# Designing a nanobody against a glutathione S-transferase 1-like protein

The target was the glutathione S-transferase 1-like protein of Dysidea avara.

Target sequence: MASYRLYYYDVRGRAENIRLLFAQAGVKYEDIRFGKEEWTAKYKSEASFGRCPFLVVDGTTKISGSANIIRYLGEKFGMAGKDEIGNALLGGTSDYLDDLIAHLTTLFFASDEEKVKLAAEFKEKTVPQMFPVLQKHVKDGHFIGSNGKLSWLDIHAFNLINDISKRFCVNLADYPELKKLVDEVGSLPNIKKWIETRPKTDA

Starting nanobody, numbered sequentially along the chain: QVQLVESGGGLVQAGGSLRLSCAASGISLSNAIVAWYRQDPGKQRALVARILRSNTTYYDDSVKGRFTISRDNAKNTVHLQMNSLKPEDTAVYYCNAADEDQMEQYWGQGTQVTVSS

In silico complex, binder last:
């Protein structure tokens, strides 16, 4: 039986998609959460590239990168593309999401006044530009590539889109295929239970 | 120790060009979101241009078509090419880099750009 330790800051951030995948799979893992001082003093040197999140498998193998980790686990736990081409389609759509995530990163670091301007721009320009493109890759509540089954990308995108909808008051009714995905993933018993019981953090 | 050093500022006539450079040490700019900000006396810093890790770029409306941000990963530098300069472009320009993995952002000391009429 494989062992898993996930290392990240004590926030949802770029590790929450992975935590949601573990919850959905019903797989036990150690959720190692640290502060900035602990990262600098201890865990940065343990990471392969000085980057987090990272996942340690069986005490020896270190896997870095939020999207890379959730993809690996999705494939391991049967929540991936139907075949090699299906996995490539999921990966390409995940790469498109990286720019959306980068916008959230800029907001995280912005001053309070800059955040007001950037948040308005995100809601009024970025979301209407990117969500229609993303939506074209969703069919019947799942990203294309998974043969109509739940995939790691569905969970990854759920985490991102659900947070965006709530934080920026984006009406998902304007994006019905994305709404269907978000509603269906959010209704999964294991996902719902994790969201209700997880540590409460500001980000 | 992370350090960002701006260069390339100075005095230029309206209609002229300048190229600002931001050189980094202690951080790989290829892993960062990098931006140029300007600060007018008595005002907050304002975004001028940003380049994401994907090399997607964003510009304030006042500089679109005149300024270009670019990244040179081999030299670990980011540049702001400033063309068709106007007196209104006079400000101190700052380089900013944000690294989500370290939960840090860094600022340079700034470089003065002065555009005379």
């Amino acid at each position: 039986m494989a062992s898993y330790r996930l290392y990240y800051y004590d926030v949802r951030g770029r590790a929450e998609n992975i935590r949601l995948l573990f919850a959905q799979a019903g797989v036990k893992y150690e959720d190692i959460r640290f502060g900035k001082e602990e990262w600098t003093a201890k865990y940065k040197s343990e990471a392969s590239f000085g980057r987090c999140p990272f996942l340690v498998v069986d005490g020896t193998t270190k896997i870095s990168g939020s999207a890379n980790i959730i993809r690996y686990l999705g494939e391991k736990f049967g929540m991936a593309g139907k075949d090699e081409i299906g996995n490539a389609l999921l990966g390409g759509t995940s790469d498109y999401l990286d720019d959306l995530i980068a916008h959230l990163t800029t907001l995280f670091f912005a001053s309070d006044e800059e955040k007001v301007k950037l948040a308005a721009e995100f809601k009024e320009k970025t979301v209407p530009q990117m969500f229609p493109v993303l939506q074209k890759h969703v069919k019947d509540g799942h990203f294309i590539g998974s043969n109509g089954k739940l995939s790691w990308l569905d969970i990854h995108a759920f985490n991102l889109i659900n947070d965006i909808s709530k934080r920026f008051c984006v009406n998902l009714a304007d994006y019905p295929e994305l709404k269907k995905l978000v509603d269906e993933v959010g209704s999964l018993p294991n996902i719902k239970k994790w969201i209700e019981t997880r540590p409460k953090t500001d980000a | 120790q992370v350090q960002l050093v701006e260069s390339g500022g100075g005095l230029v006539q309206a209609g002229g060009s300048l190229r600002l450079s931001c050189a980094a040490s202690g951080i790989s700019l290829s892993n960062a979101i990098v931006a140029w900000y300007r600060q007018d006396p008595g005002k907050q810093r304002a975004l001028v241009a940003r380049i994401l890790r994907s090399n997607t770029t964003y510009y304030d409306d006042s500089v679109k078509g005149r300024f270009t941000i670019s990244r040179d990963n081999a030299k670990n530098t980011v540049h702001l090419q400033m063309n068709s300069l106007k007196p209104e472009d006079t400000a101190v320009y700052y380089c900013n880099a944000a690294d989500e993995d370290q939960m840090e952002q860094y600022w340079g000391q700034g470089t003065q750009v002065t555009v005379s009429s």

All structures and changes in binding described here were predicted by a computer model, not measured.

## Contacts with target K36 and the A102 helix

The first candidate changed the binder's E to Y at position 104, in CDR3, where the glutamate lay against target K36 and formed a salt bridge with it. It ranked far lower than the starting design, which remained the incumbent, or best design so far. The model could not place it reliably on the target. Losing the charge pair may have been responsible, although there were no dependable contacts to confirm this.

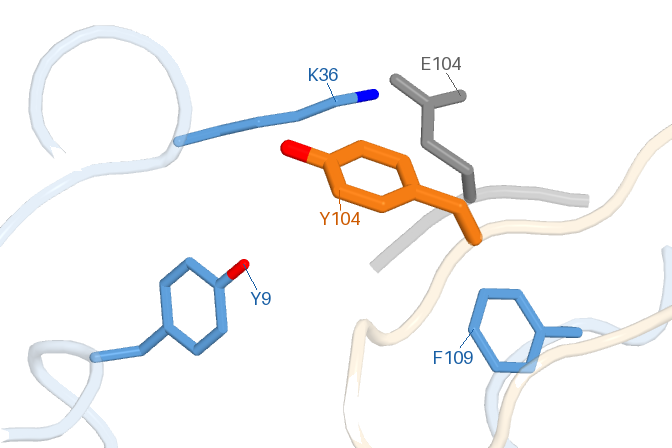
E to Y at position 104, overlaid on the earlier design's pose, with the old side chain in gray, the new one in orange and target Y9, K36 and F109 in blue. Only one of the repeated predictions is pictured each time, with dashes for its possible hydrogen bonds; some don't hold up in repeat predictions, and the text doesn't count them.

In CDR2, binder L52 rested against A102 on a target helix. Replacing L with F at position 52 was predicted to be beneficial, and this candidate became the incumbent. The ring reached target H103 and T106 as well as A102, while binder Y58 lost its hold on H103. A broader hydrophobic face probably covered this patch more fully.

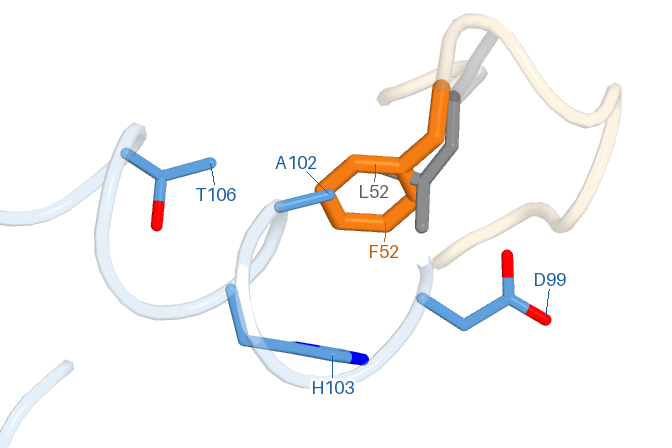
L to F at position 52, with target D99, A102, H103 and T106.

## CDR3 and CDR1

Binder Q102, in CDR3, hydrogen-bonded to target W39, K44 and the backbone of G50. The candidate with Q to D at position 102 ranked lower and was set aside. Aspartate kept the bond to W39 and formed a salt bridge with K44, but lost G50. Being shorter and unable to donate a hydrogen bond, it probably could not serve all of glutamine's partners.

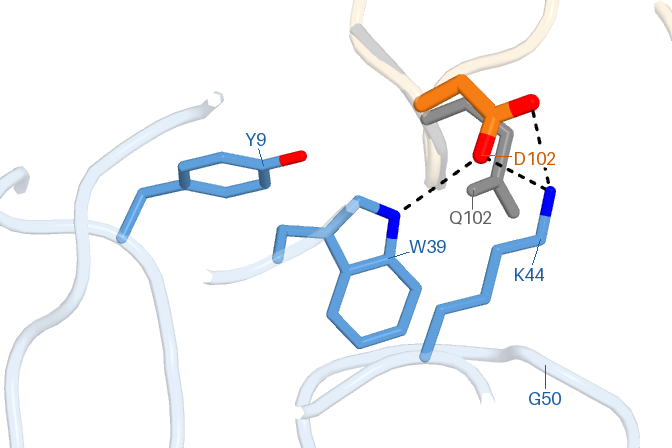
Q to D at position 102, with target Y9, W39, K44 and G50.

Another replacement of the same glutamine, Q to M at position 102, again tested the site formed by target W39, K44 and G50. It was predicted to be strongly deleterious and was dropped. Methionine lay against target R51 instead, with its backbone bonded to Y9, and neighboring binder residues changed partners. Without a polar tip to anchor it, the loop appeared to have rearranged.

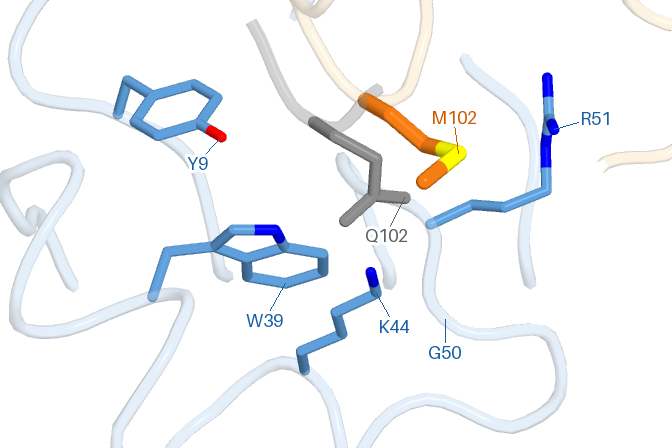
Q to M at position 102, with target Y9, W39, K44, G50 and R51.

Next came D to N at position 101, where the binder's aspartate touched target R51 and used its backbone to hydrogen-bond with Y9. The predicted effect was neutral, so the incumbent stayed. Asparagine preserved those contacts and added hydrogen bonds to target W39 and the backbone of C52. A negative charge seemed dispensable here, at least with a polar side chain of similar shape.

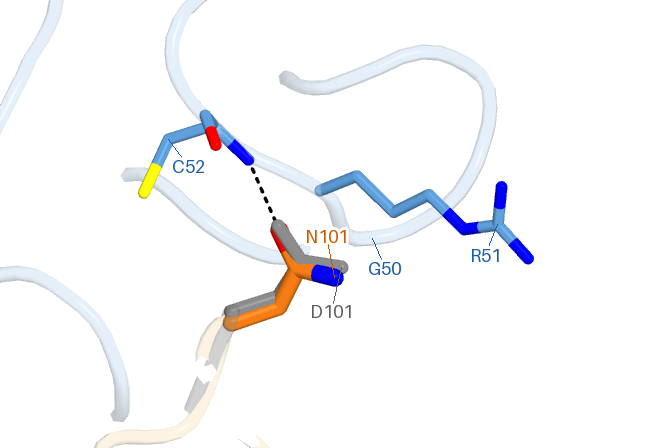
D to N at position 101, with target G50, R51 and C52.

At the base of CDR3, the small binder residue A98 touched target F109. With A to I at position 98, the candidate ranked higher and took over as the incumbent. Isoleucine met the same aromatic ring. Its larger, branched side chain probably filled the space beside F109 more snugly, improving an existing hydrophobic contact.

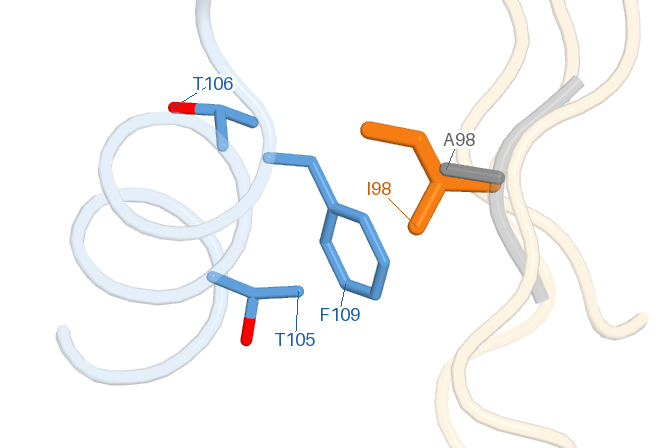
A to I at position 98, with target T105, T106 and F109.

Binder M103 lay against target Y9, K36 and F108, with a backbone hydrogen bond to K36. The replacement of M with D at position 103 was predicted to be deleterious and was not kept. Aspartate retained the contacts with Y9 and K36 but lost F108, and made no salt bridge with the lysine. A short, charged group was probably a poor substitute for a flexible hydrophobic chain beside aromatic rings.

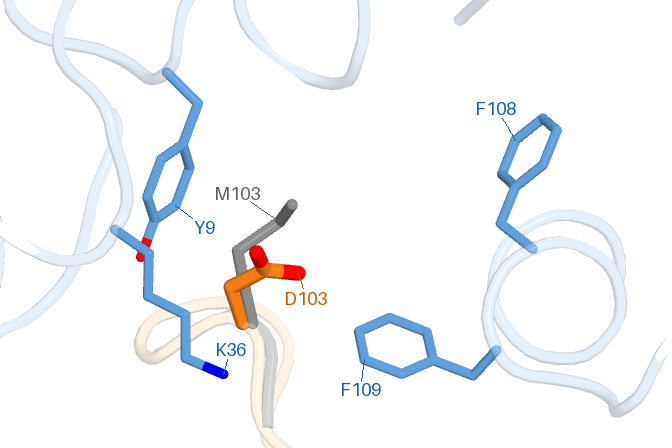
M to D at position 103, with target Y9, K36, F108 and F109.

The following candidate carried V to L at position 34, a CDR1 site with no consistent contact with the target. It ranked level with the incumbent and was not adopted. Leucine also stayed clear of the target, although binder N31 lost a hydrogen bond to target R51. A conservative change away from the interface presumably had little to act on.

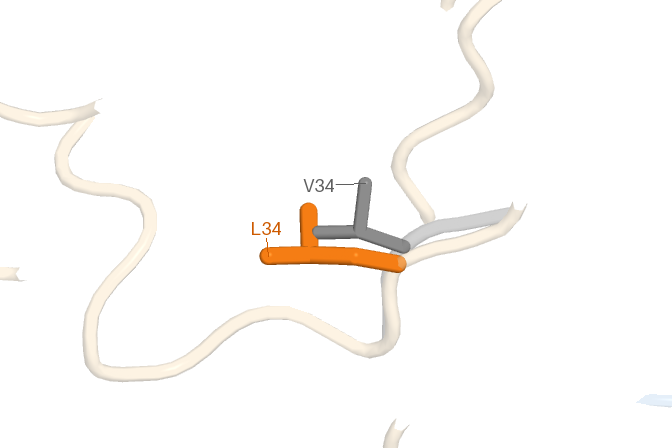
V to L at position 34, with no target residue near enough to be drawn.

Back in CDR3, Q to F at position 102 put an aromatic ring in place of the amide that bonded to target W39, K44 and G50. This candidate ranked lower, leaving the incumbent unchanged. The ring touched target K44, G50 and R51 without hydrogen-bonding to any, and binder N31 lost contact with R51. Nonpolar contact apparently did not compensate for the missing polar network.

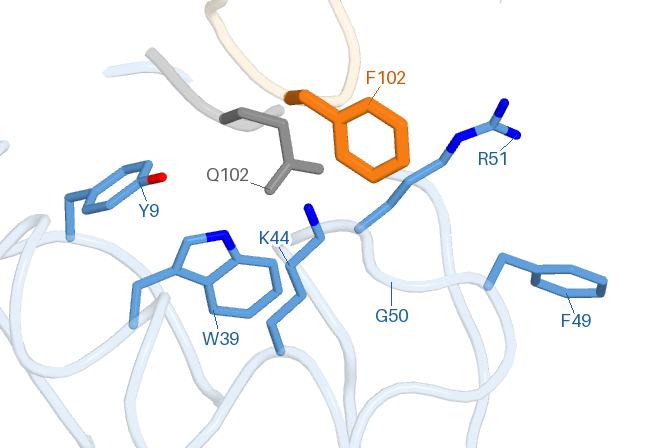
Q to F at position 102, with target Y9, W39, K44, F49, G50 and R51.

## CDR2 and the base of CDR3 against the target's helices

In the incumbent, binder Y58 of CDR2 hydrogen-bonded to target E121. Changing Y to K at position 58 was predicted to be beneficial, and the replacement was carried forward. Lysine formed a salt bridge with the same glutamate. Its flexible, positively charged side chain probably suited that acidic partner better than a neutral hydroxyl did.

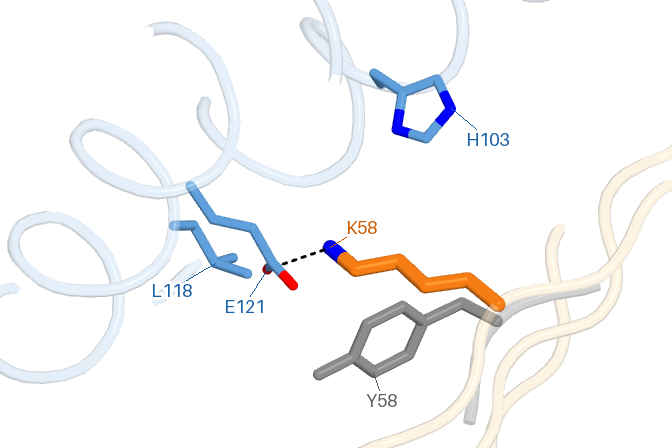
Y to K at position 58, with target H103, L118 and E121.

Binder R50, also in CDR2, leaned against target T106. The candidate bearing R to Y at position 50 ranked about the same as the incumbent, which was retained. Tyrosine kept T106 and added contact and a hydrogen bond with target H103, but binder framework residue Y37 lost its interaction with target E114. The gains and losses may have offset each other.

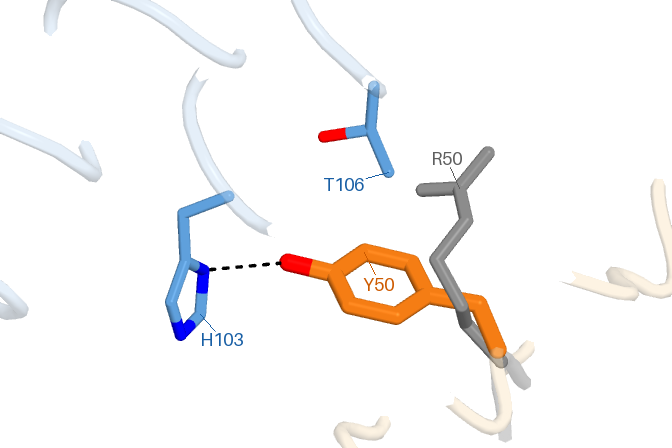
R to Y at position 50, with target H103 and T106.

The replacement of F with Y at position 52 added a hydroxyl to the binder ring that covered target A102 and H103. It was predicted to be neutral and was not taken up. Tyrosine held both contacts and hydrogen-bonded to H103, while binder D101 lost a salt bridge with target R51. The shared six-membered ring seemed to matter more than the added bond.

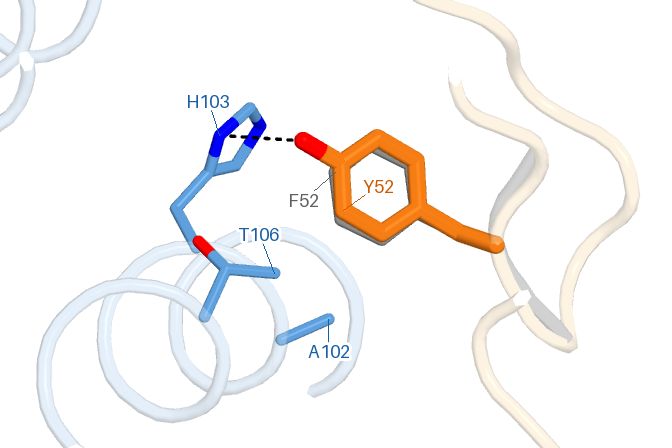
F to Y at position 52, with target A102, H103 and T106.

Binder I98 by this stage touched both T106 and F109 of the target. With I to W at position 98, the candidate ranked far lower and was discarded. Tryptophan kept only F109. Binder I33 also lost target T106, and the more distant salt bridge between binder D60 and target K117 disappeared. A space that accommodated isoleucine was probably too small for an indole ring, which may have shifted the whole nanobody.

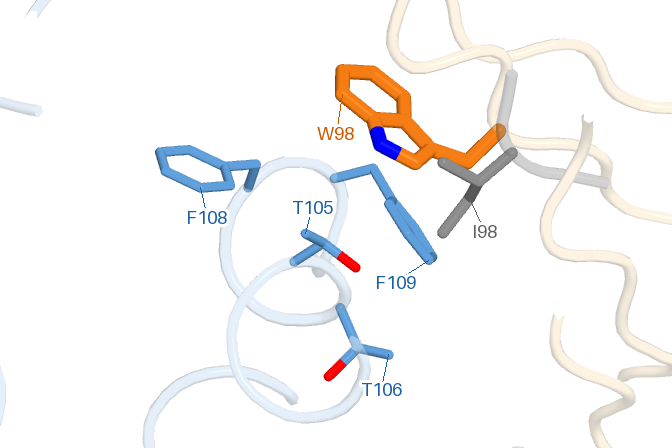
I to W at position 98, with target T105, T106, F108 and F109.

A further candidate changed F to H at position 52, again altering the binder ring over target A102 and H103. The replacement was predicted to be strongly deleterious, and the phenylalanine stayed. Histidine touched target D98 and A102 but not H103. Binder I33 and R50 both lost target T106, and binder S54 lost its bond to target D99. The smaller, more polar ring probably lacked the hydrophobic surface that leucine, phenylalanine and tyrosine had all supplied.

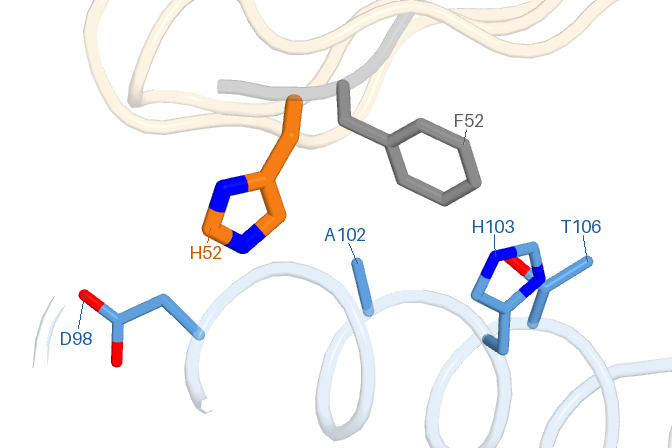
F to H at position 52, with target D98, A102, H103 and T106.

Farther along CDR2, binder S54 hydrogen-bonded to target D99. Replacing S with N at position 54 left the ranking essentially unchanged, and the incumbent stood. Asparagine bonded to the same aspartate, suggesting that either small hydrogen-bond donor could do the job.

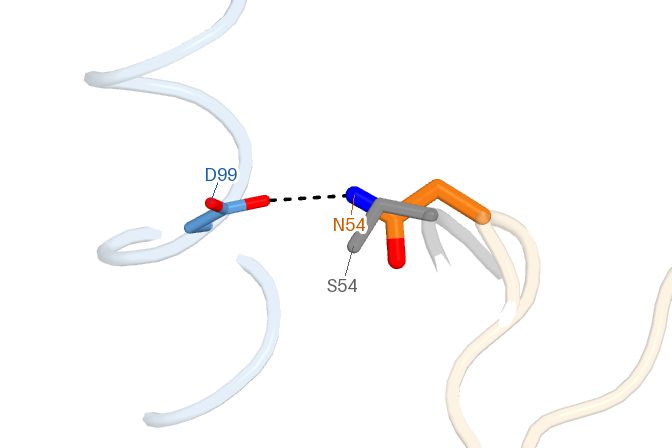
S to N at position 54, with target D99.

Nearby binder T56 only grazed target D99. The predicted effect of T to S at position 56 was neutral, so threonine was retained. Serine's contact was equally marginal, and the methyl group that had been removed probably contributed little.

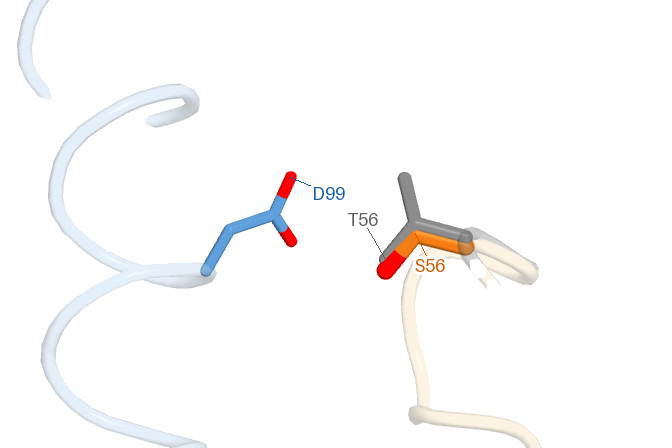
T to S at position 56, with target D99.

## The middle of CDR3

The replacement of Q with W at position 102 brought a large ring with a hydrogen-bond donor to the site where the binder's glutamine engaged target W39, K44 and G50. The candidate ranked lower and was not kept. Tryptophan preserved the bond to the G50 backbone and touched target R51, but lost W39 and K44. Together, the replacements at this position suggested that the site favored glutamine's reach and its ability to both donate and accept hydrogen bonds.

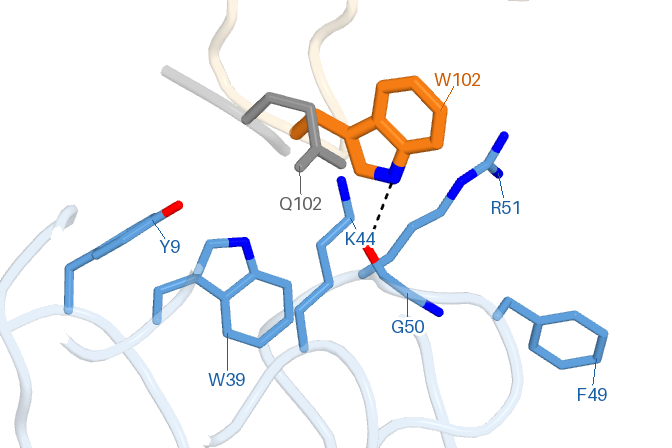
Q to W at position 102, with target Y9, W39, K44, F49, G50 and R51.

Binder E100 lay against target R14 and T105, forming a salt bridge with the former and a hydrogen bond with the latter. Changing E to V at position 100 was predicted to be deleterious, and the incumbent held. Valine still touched R14 and bonded to it through the backbone, but lost T105. Binder D101 picked up a salt bridge with R14, which apparently did not make up for the missing glutamate.

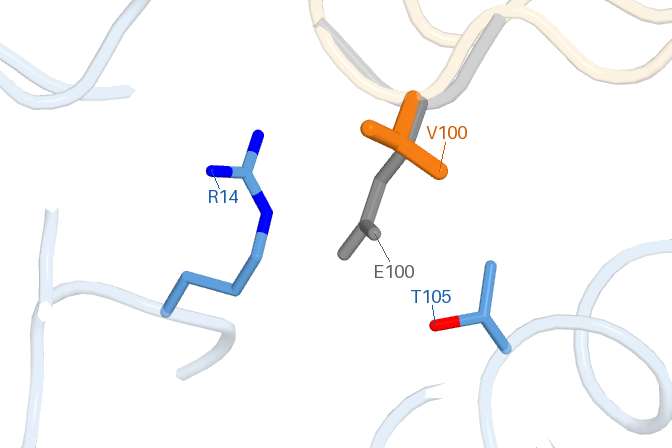
E to V at position 100, with target R14 and T105.

## What the target wanted from a binder

The best design combined L to F at position 52, A to I at position 98 and Y to K at position 58. It ranked far higher than the starting nanobody, and its interface was predicted with confidence.

Final sequence: QVQLVESGGGLVQAGGSLRLSCAASGISLSNAIVAWYRQDPGKQRALVARIFRSNTTKYDDSVKGRFTISRDNAKNTVHLQMNSLKPEDTAVYYCNAIDEDQMEQYWGQGTQVTVSS

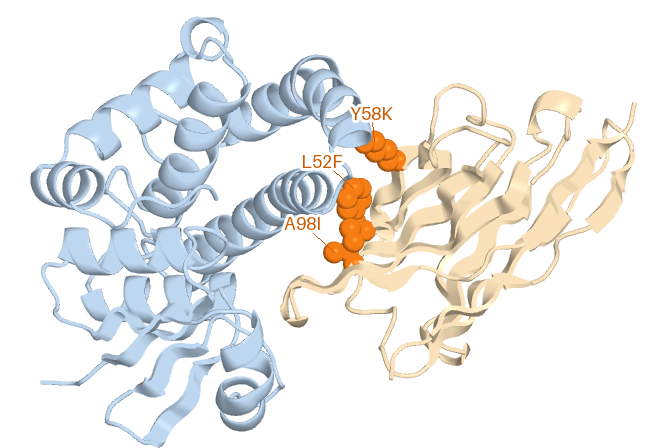
The final complex, with the target in pale blue, the binder in pale orange and the side chains that differ from the start as orange spheres.

Along the target's helices, the predictions favored hydrophobic side chains of well-matched size. Binder position 52 did best with phenylalanine or tyrosine over target A102 and H103, and position 98 with isoleucine against target T106 and F109. Lysine at binder position 58 supplied a favorable charge partner for target E121.

In the rest of CDR3, the predictions favored the original residues: E100 for target R14 and T105, Q102 for target W39, K44 and G50, M103 for target Y9 and F108, and E104 for target K36. Only position 102 among these was tested with several alternatives. Binder positions 34, 50, 54, 56 and 101 each tolerated the replacement tried, without predicted gain.

The predictions argued against a small polar ring at binder position 52, a very bulky residue at 98, an acid in place of M103, and replacements that stripped the charge from E100 or E104 or broke up the hydrogen bonds of Q102.